Scientist: The target is the molybdopterin synthase sulfur carrier subunit from Gammaproteobacteria: MIQITYFGRFKTILNITTENLAWSCGTSVDLLNLLKGRDELWRTTLSEDQVFRVVVNNEICYEETAIKVGDHVALLPPVTGG

The starting minibinder is: DLMLRKAIKILRELVAKKEYKEGLKLVEKVKKKFPEKVEVKALAQVIVALLMRKNGFDEDDAKIIIEQLVSLIKDDKELYDRYYPLVQ

In silico complex, binder last:
Amino acid sequence: MIQITYFGRFKTILNITTENLAWSCGTSVDLLNLLKGRDELWRTTLSEDQVFRVVVNNEICYEETAIKVGDHVALLPPVTGG
Amino acid sequence: DLMLRKAIKILRELVAKKEYKEGLKLVEKVKKKFPEKVEVKALAQVIVALLMRKNGFDEDDAKIIIEQLVSLIKDDKELYDRYYPLVQ
Repeated sequence: MIQITYFGRFKTILNITTENLAWSCGTSVDLLNLLKGRDELWRTTLSEDQVFRVVVNNEICYEETAIKVGDHVALLPPVTGG
Repeated sequence: DLMLRKAIKILRELVAKKEYKEGLKLVEKVKKKFPEKVEVKALAQVIVALLMRKNGFDEDDAKIIIEQLVSLIKDDKELYDRYYPLVQ
């Protein structure tokens, strides 16, 4: 299991603040692809064209990052007012 | 490293001038090159927290980022004294 926290507009649009997700191994890219596969709302909200960041275990990640069982992950939408 | 010290000086100046958008762009580049440097991580958290407050994220979101900053710097008095006041 990993825990996911949703910041800002992700929290509102997806109507979710936190969730626990079954996880064995993978990267931040694998996680995003899994979440985008849920439905069209998730796909459009998390599309590659929207610049956002993944936070793993209290560290903002600027590149593809390994995610392990027990990690705390957050999805951070663009903070620059766009 | 001289390159790192110059980058940190520029980042501090951008934050002081409230040029957070430019600070975010630079800190992302610096963190990719020096991912383990605690002061770079701290600057990233400061810039994100200040942008969140400026751009209408709720305070609970900013608080999470600030708590992450504190956990990074709590045992380094110089970094704590330098960066925590910027977000308190």

All structures and effects of sequence changes here are predicted, not measured.

Imagine a mutant differing from this baseline only by p.Phe57Glu. How does its affinity compare?

Colleague: Predicted affinity is comparable, so the baseline stays. In a binder loop, Phe57 rests against the target's Gly8, Pro77 and Val79, whereas glutamate only grazes Val79. Hydrogen bonds rearrange elsewhere, which may compensate.

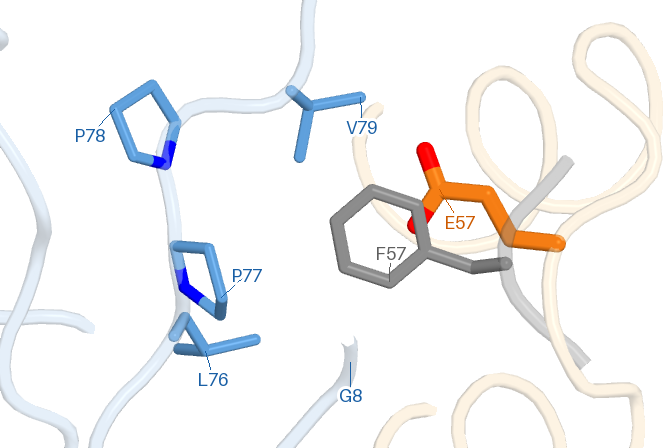
The p.Phe57Glu site, with the old side chain gray, the new one orange, and target residues including Gly8, Pro77 and Val79 blue. Throughout, dashed lines are the polar contacts of just the one model drawn; a bond that most other predictions lack is treated as absent in the text.

Scientist: Is binding lower or higher after p.Glu28Arg with p.Asp58Leu?

Colleague: Lower, by prediction, so neither is kept. The binder's Glu28, in helix 2, and Asp58, in the loop, form salt bridges with the target's Arg53 and Lys11, respectively. Losing those pairings may hurt, but the mutant cannot be placed reliably, and the two effects cannot be separated.

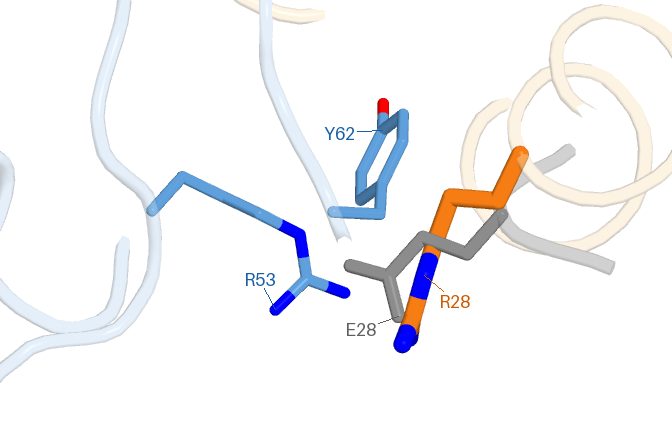
The p.Glu28Arg site with target Arg53 and Tyr62.

Scientist: Does p.Lys32Gln leave binding unchanged?

Colleague: Yes, essentially, as modelled, and the baseline stands. Either side chain on binder helix 2 lies against the target's Tyr62, suggesting that this contact needs no charge.

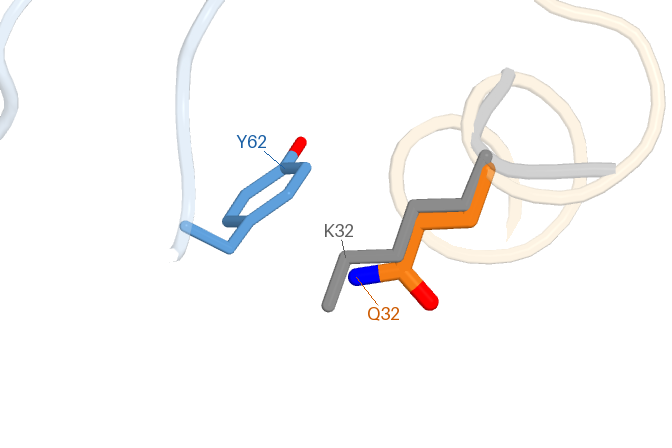
The p.Lys32Gln site with target Tyr62, the old binder overlaid on the new pose.

Scientist: What affinity change is expected for p.Lys21Glu?

Colleague: An increase is predicted, making this the baseline. Both residues, on binder helix 2, touch the target's Thr80, and no contact is gained. The reversed charge may suit the surroundings, but the contacts do not explain the improvement.

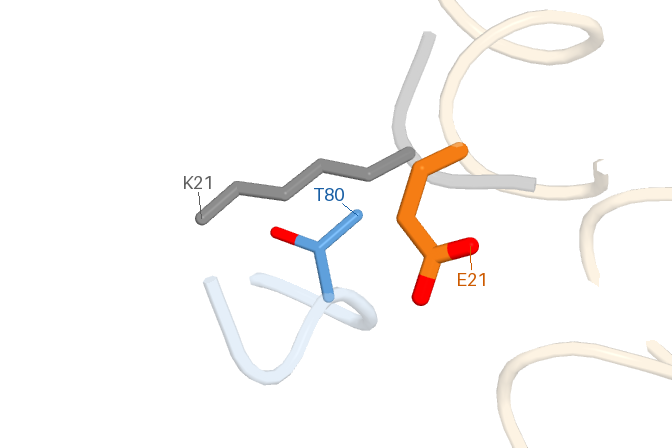
The p.Lys21Glu site with target Thr80.

Scientist: Suppose the baseline gains p.Leu51Met and p.Asn55Thr. How does affinity compare?

Colleague: Predicted affinity is lower, and both are dropped. On binder helix 3, methionine keeps leucine's contact with the target's Val79, but threonine loses asparagine's hydrogen bond to that residue's backbone. That is a plausible cause, though neither substitution is tested alone.

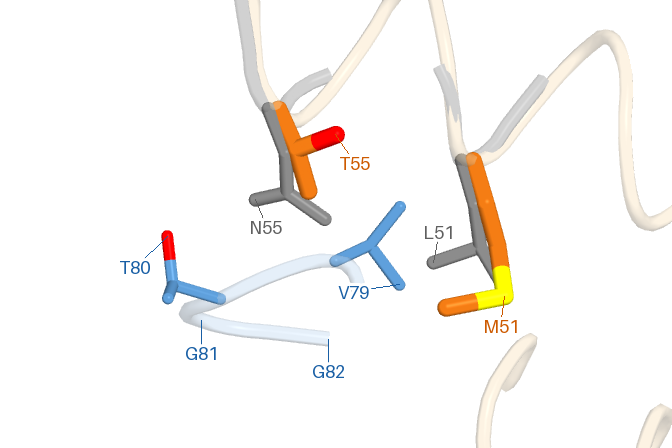
The p.Leu51Met and p.Asn55Thr sites with target Val79, Thr80 and Gly81.

Scientist: Is binding lower or higher with p.Glu28Arg and p.Phe57Arg together?

Colleague: Far lower, in the prediction, so the baseline holds. The binder gives up both the acid paired with target Arg53 and the ring against target Gly8, Pro77 and Val79. Added positive charge may be unwelcome, but the mutant's placement is too uncertain to say.

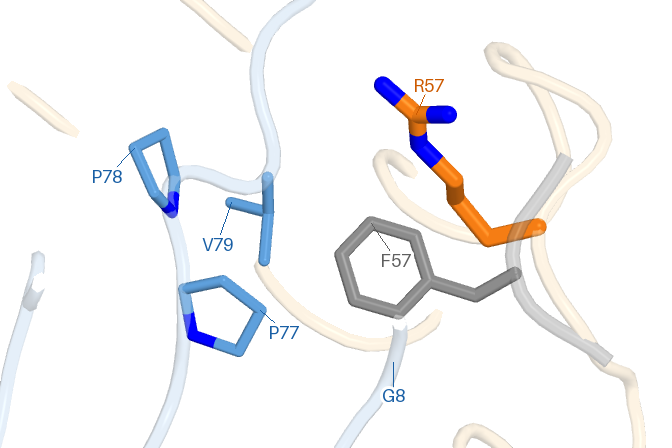
The p.Phe57Arg site with target Gly8, Pro77 and Val79, the mutant overlaid on the earlier pose.

Scientist: Does p.Asp61Ser leave binding unchanged?

Colleague: No, computed binding falls sharply, so Asp61 stays. From binder helix 4, it touches the target's Phe7, hydrogen-bonds to the Gly8 backbone and pairs with Lys11. The mutant has no dependable pose, but a short, neutral serine probably cannot fill all those roles.

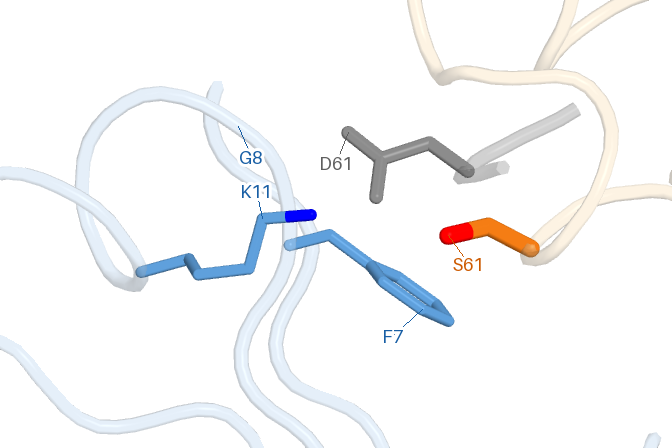
The p.Asp61Ser site with target Phe7, Gly8 and Lys11.

Scientist: What is the expected affinity change for p.Glu28Ile?

Colleague: None to speak of is predicted, and the binder keeps Glu28. Isoleucine loses the salt bridge to the target's Arg53 while still leaning on Tyr62, so that bridge appears dispensable here.

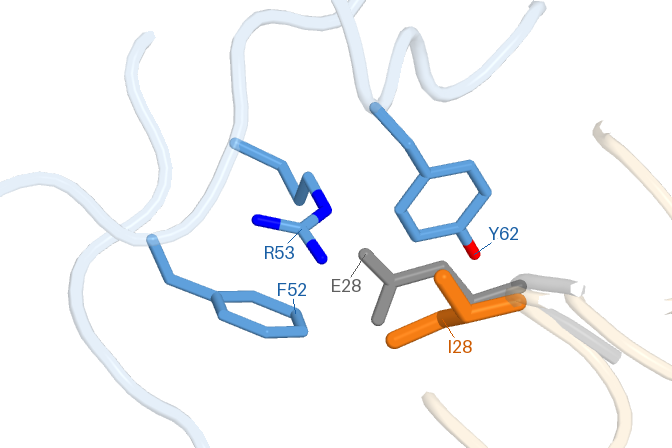
The p.Glu28Ile site with target Phe52, Arg53 and Tyr62.

Scientist: Picture the baseline with only p.Phe57Met. How does it compare?

Colleague: Modelled affinity is roughly unchanged, so the substitution is not adopted. Methionine retains contact with the target's Val79 but gives up Gly8 and Pro77, suggesting that the ring's wider reach is not essential.

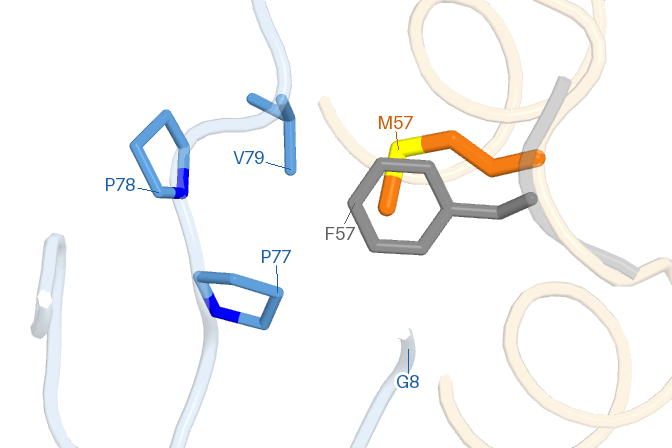
The p.Phe57Met site with target Gly8, Pro77 and Val79.

Scientist: Is binding lower or higher after p.Gln45Phe with p.Gln68Leu?

Colleague: Higher, as predicted, and both join the baseline. On binder helix 3, Gln45 touches the target's Ile60, while phenylalanine covers Asn58 too. On helix 4, leucine trades glutamine's packing against target Asn58 for glancing contacts with Val55, Asn57 and Asn58. A more hydrophobic face may suit this patch, but neither substitution can take sole credit.

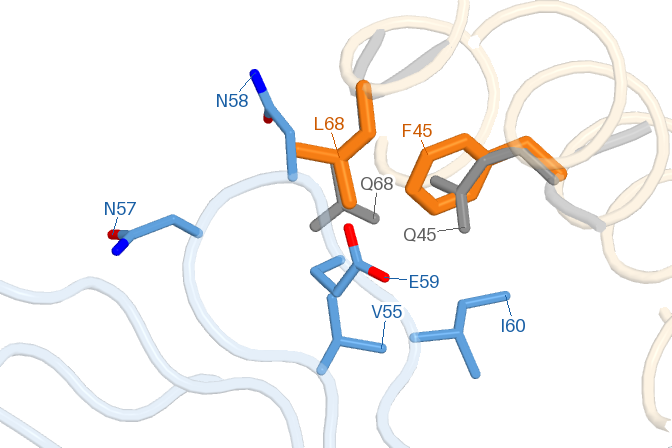
The p.Gln45Phe and p.Gln68Leu sites with target Val55, Asn57, Asn58 and Ile60.

Scientist: Does p.Ile64Lys leave binding unchanged?

Colleague: No, predicted binding goes up, and lysine is carried forward. On binder helix 4, it keeps isoleucine's contact with the target's Phe7 and also reaches Thr5. Whether the gain comes from that reach or from removing isoleucine is unclear from this comparison.

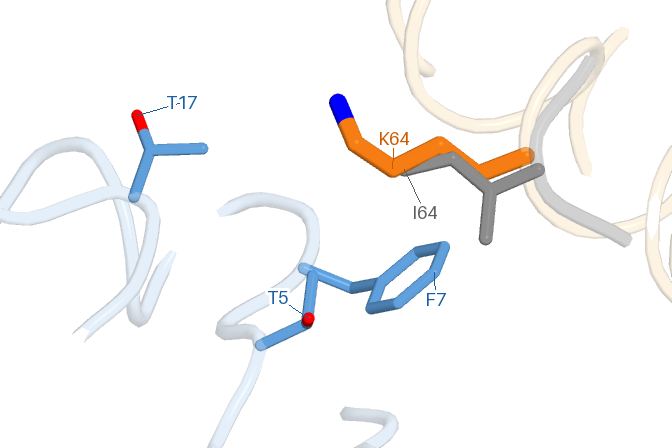
The p.Ile64Lys site with target Thr5, Phe7 and Thr17.

Scientist: What change is expected from p.Ala44Phe?

Colleague: A large increase in predicted affinity, giving a new baseline. Alanine, on binder helix 3, only brushes the target's Ile60 and Tyr62. Phenylalanine settles against target Phe52 and Ile60, probably filling vacant hydrophobic space. The binder's Glu28 also gains contact with target Phe52 and a hydrogen bond to Tyr62.

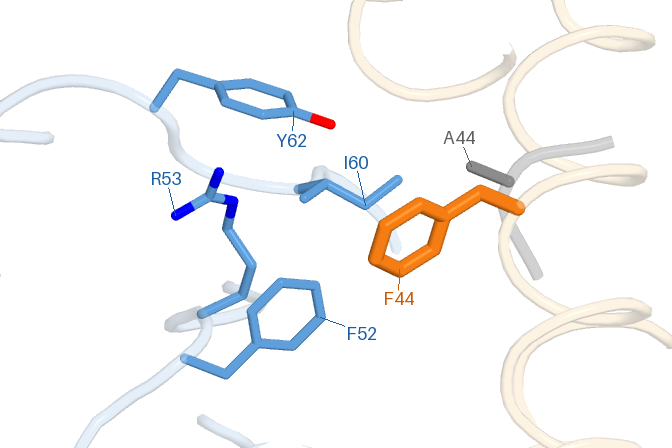
The p.Ala44Phe site with target Phe52, Ile60 and Tyr62.

Scientist: Imagine adding just p.Phe45Tyr. How does affinity compare?

Colleague: It is predicted to be lower, so the binder retains Phe45, which now lies against the target's Val55, Asn58 and Ile60. Tyrosine hydrogen-bonds to Asn58, as do the binder's Ser71 and Leu68 backbone, but it loses target Val55. The new bonds may not repay the lost packing and the cost of taking a hydroxyl out of water.

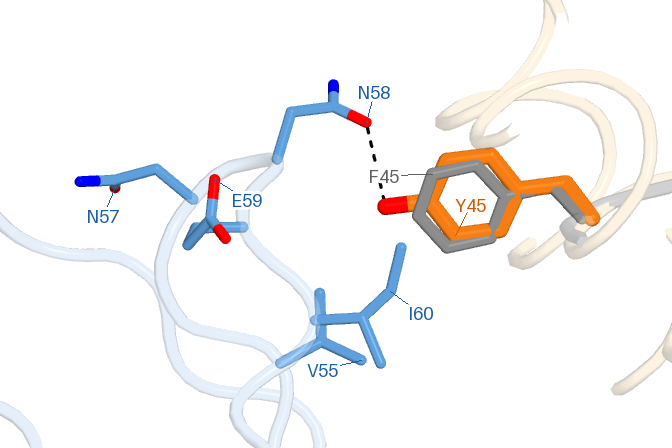
The p.Phe45Tyr site with target Val55, Asn58 and Ile60.

Scientist: Is binding lower or higher after p.Lys64Ala?

Colleague: Neither; it is computed to be about the same, and Lys64 stays. Alanine still touches the target's Phe7 but not Thr5, and binder Asp60 loses its salt bridge to target Lys11. Lysine's earlier advantage may therefore owe more to replacing isoleucine than to reaching Thr5.

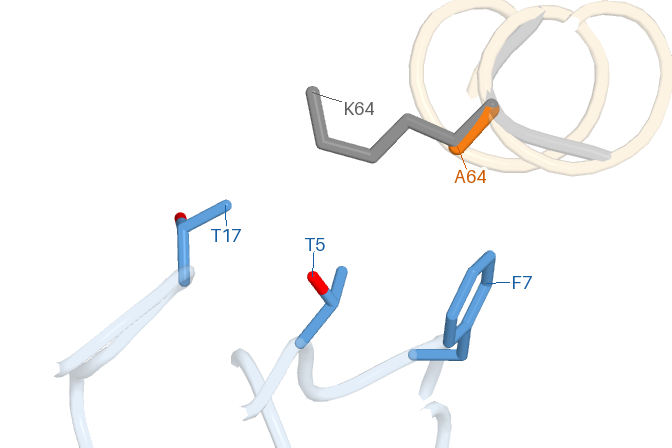
The p.Lys64Ala site with target Thr5, Phe7 and Thr17.

Scientist: Does p.Phe57Asp leave binding unchanged?

Colleague: No, modelled binding drops steeply, so Phe57 remains. Aspartate loses the target's Gly8 and Pro77 and scarcely reaches Val79. The binder's Glu21 also leaves target Thr80, and its Asp60 parts from target Lys11. Glutamate is tolerated on an earlier baseline, so charge and lost packing alone seem insufficient; aspartate's shorter chain or the changed background may matter.

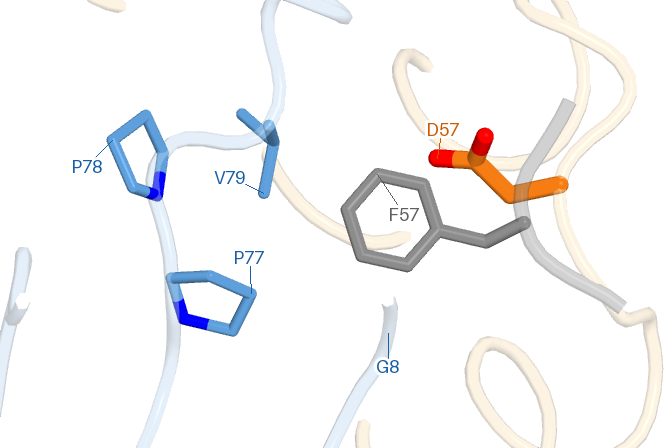
The p.Phe57Asp site with target Gly8, Pro77 and Val79.

Scientist: What is the expected affinity change for p.Glu28Arg alone?

Colleague: A large predicted decrease, so it is not kept. Arginine still touches the target's Tyr62, but loses glutamate's hydrogen bond to it, the Phe52 contact and the Arg53 salt bridge. Since isoleucine is tolerated earlier without that bridge, repulsion from target Arg53 or arginine's length is a likelier cause.

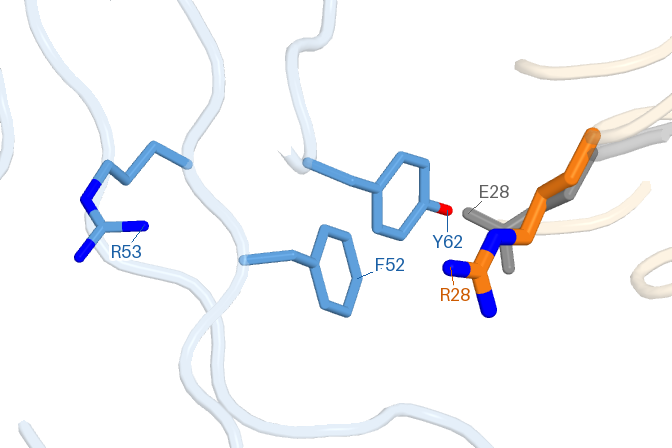
The p.Glu28Arg site with target Phe52, Arg53 and Tyr62.

Scientist: Which design ranks best overall?

Colleague: The one carrying p.Lys21Glu, p.Ala44Phe, p.Gln45Phe, p.Ile64Lys and p.Gln68Leu, predicted to bind far better than the start: DLMLRKAIKILRELVAKKEYEEGLKLVEKVKKKFPEKVEVKALFFVIVALLMRKNGFDEDDAKKIIELLVSLIKDDKELYDRYYPLVQ

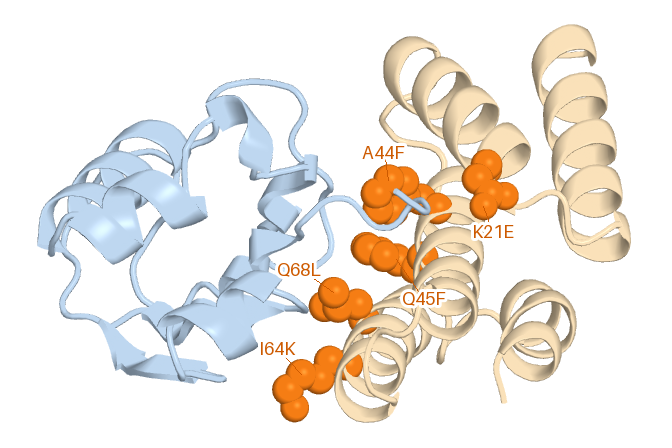
The final complex, with the target pale blue, the binder pale orange and the substituted side chains as orange spheres.

Scientist: What does this target want from a binder?

Colleague: The predictions favor hydrophobic rings at binder positions 44 and 45, covering the target's Phe52, Val55 and Ile60, with binder Leu68 alongside. They favor aspartate at binder position 61, facing target Phe7, Gly8 and Lys11, and glutamate over lysine at binder position 21. Around target Val79, they support keeping the binder's Leu51, Asn55 and Phe57, although glutamate and methionine are tolerated at 57 on earlier baselines. Binder position 32 accepts lysine or glutamine, and 64 accepts lysine or alanine.

On the binder, they disfavor arginine at 28, aspartate at 57 and serine at 61 most strongly, and also tyrosine at 45, despite its added hydrogen bonds.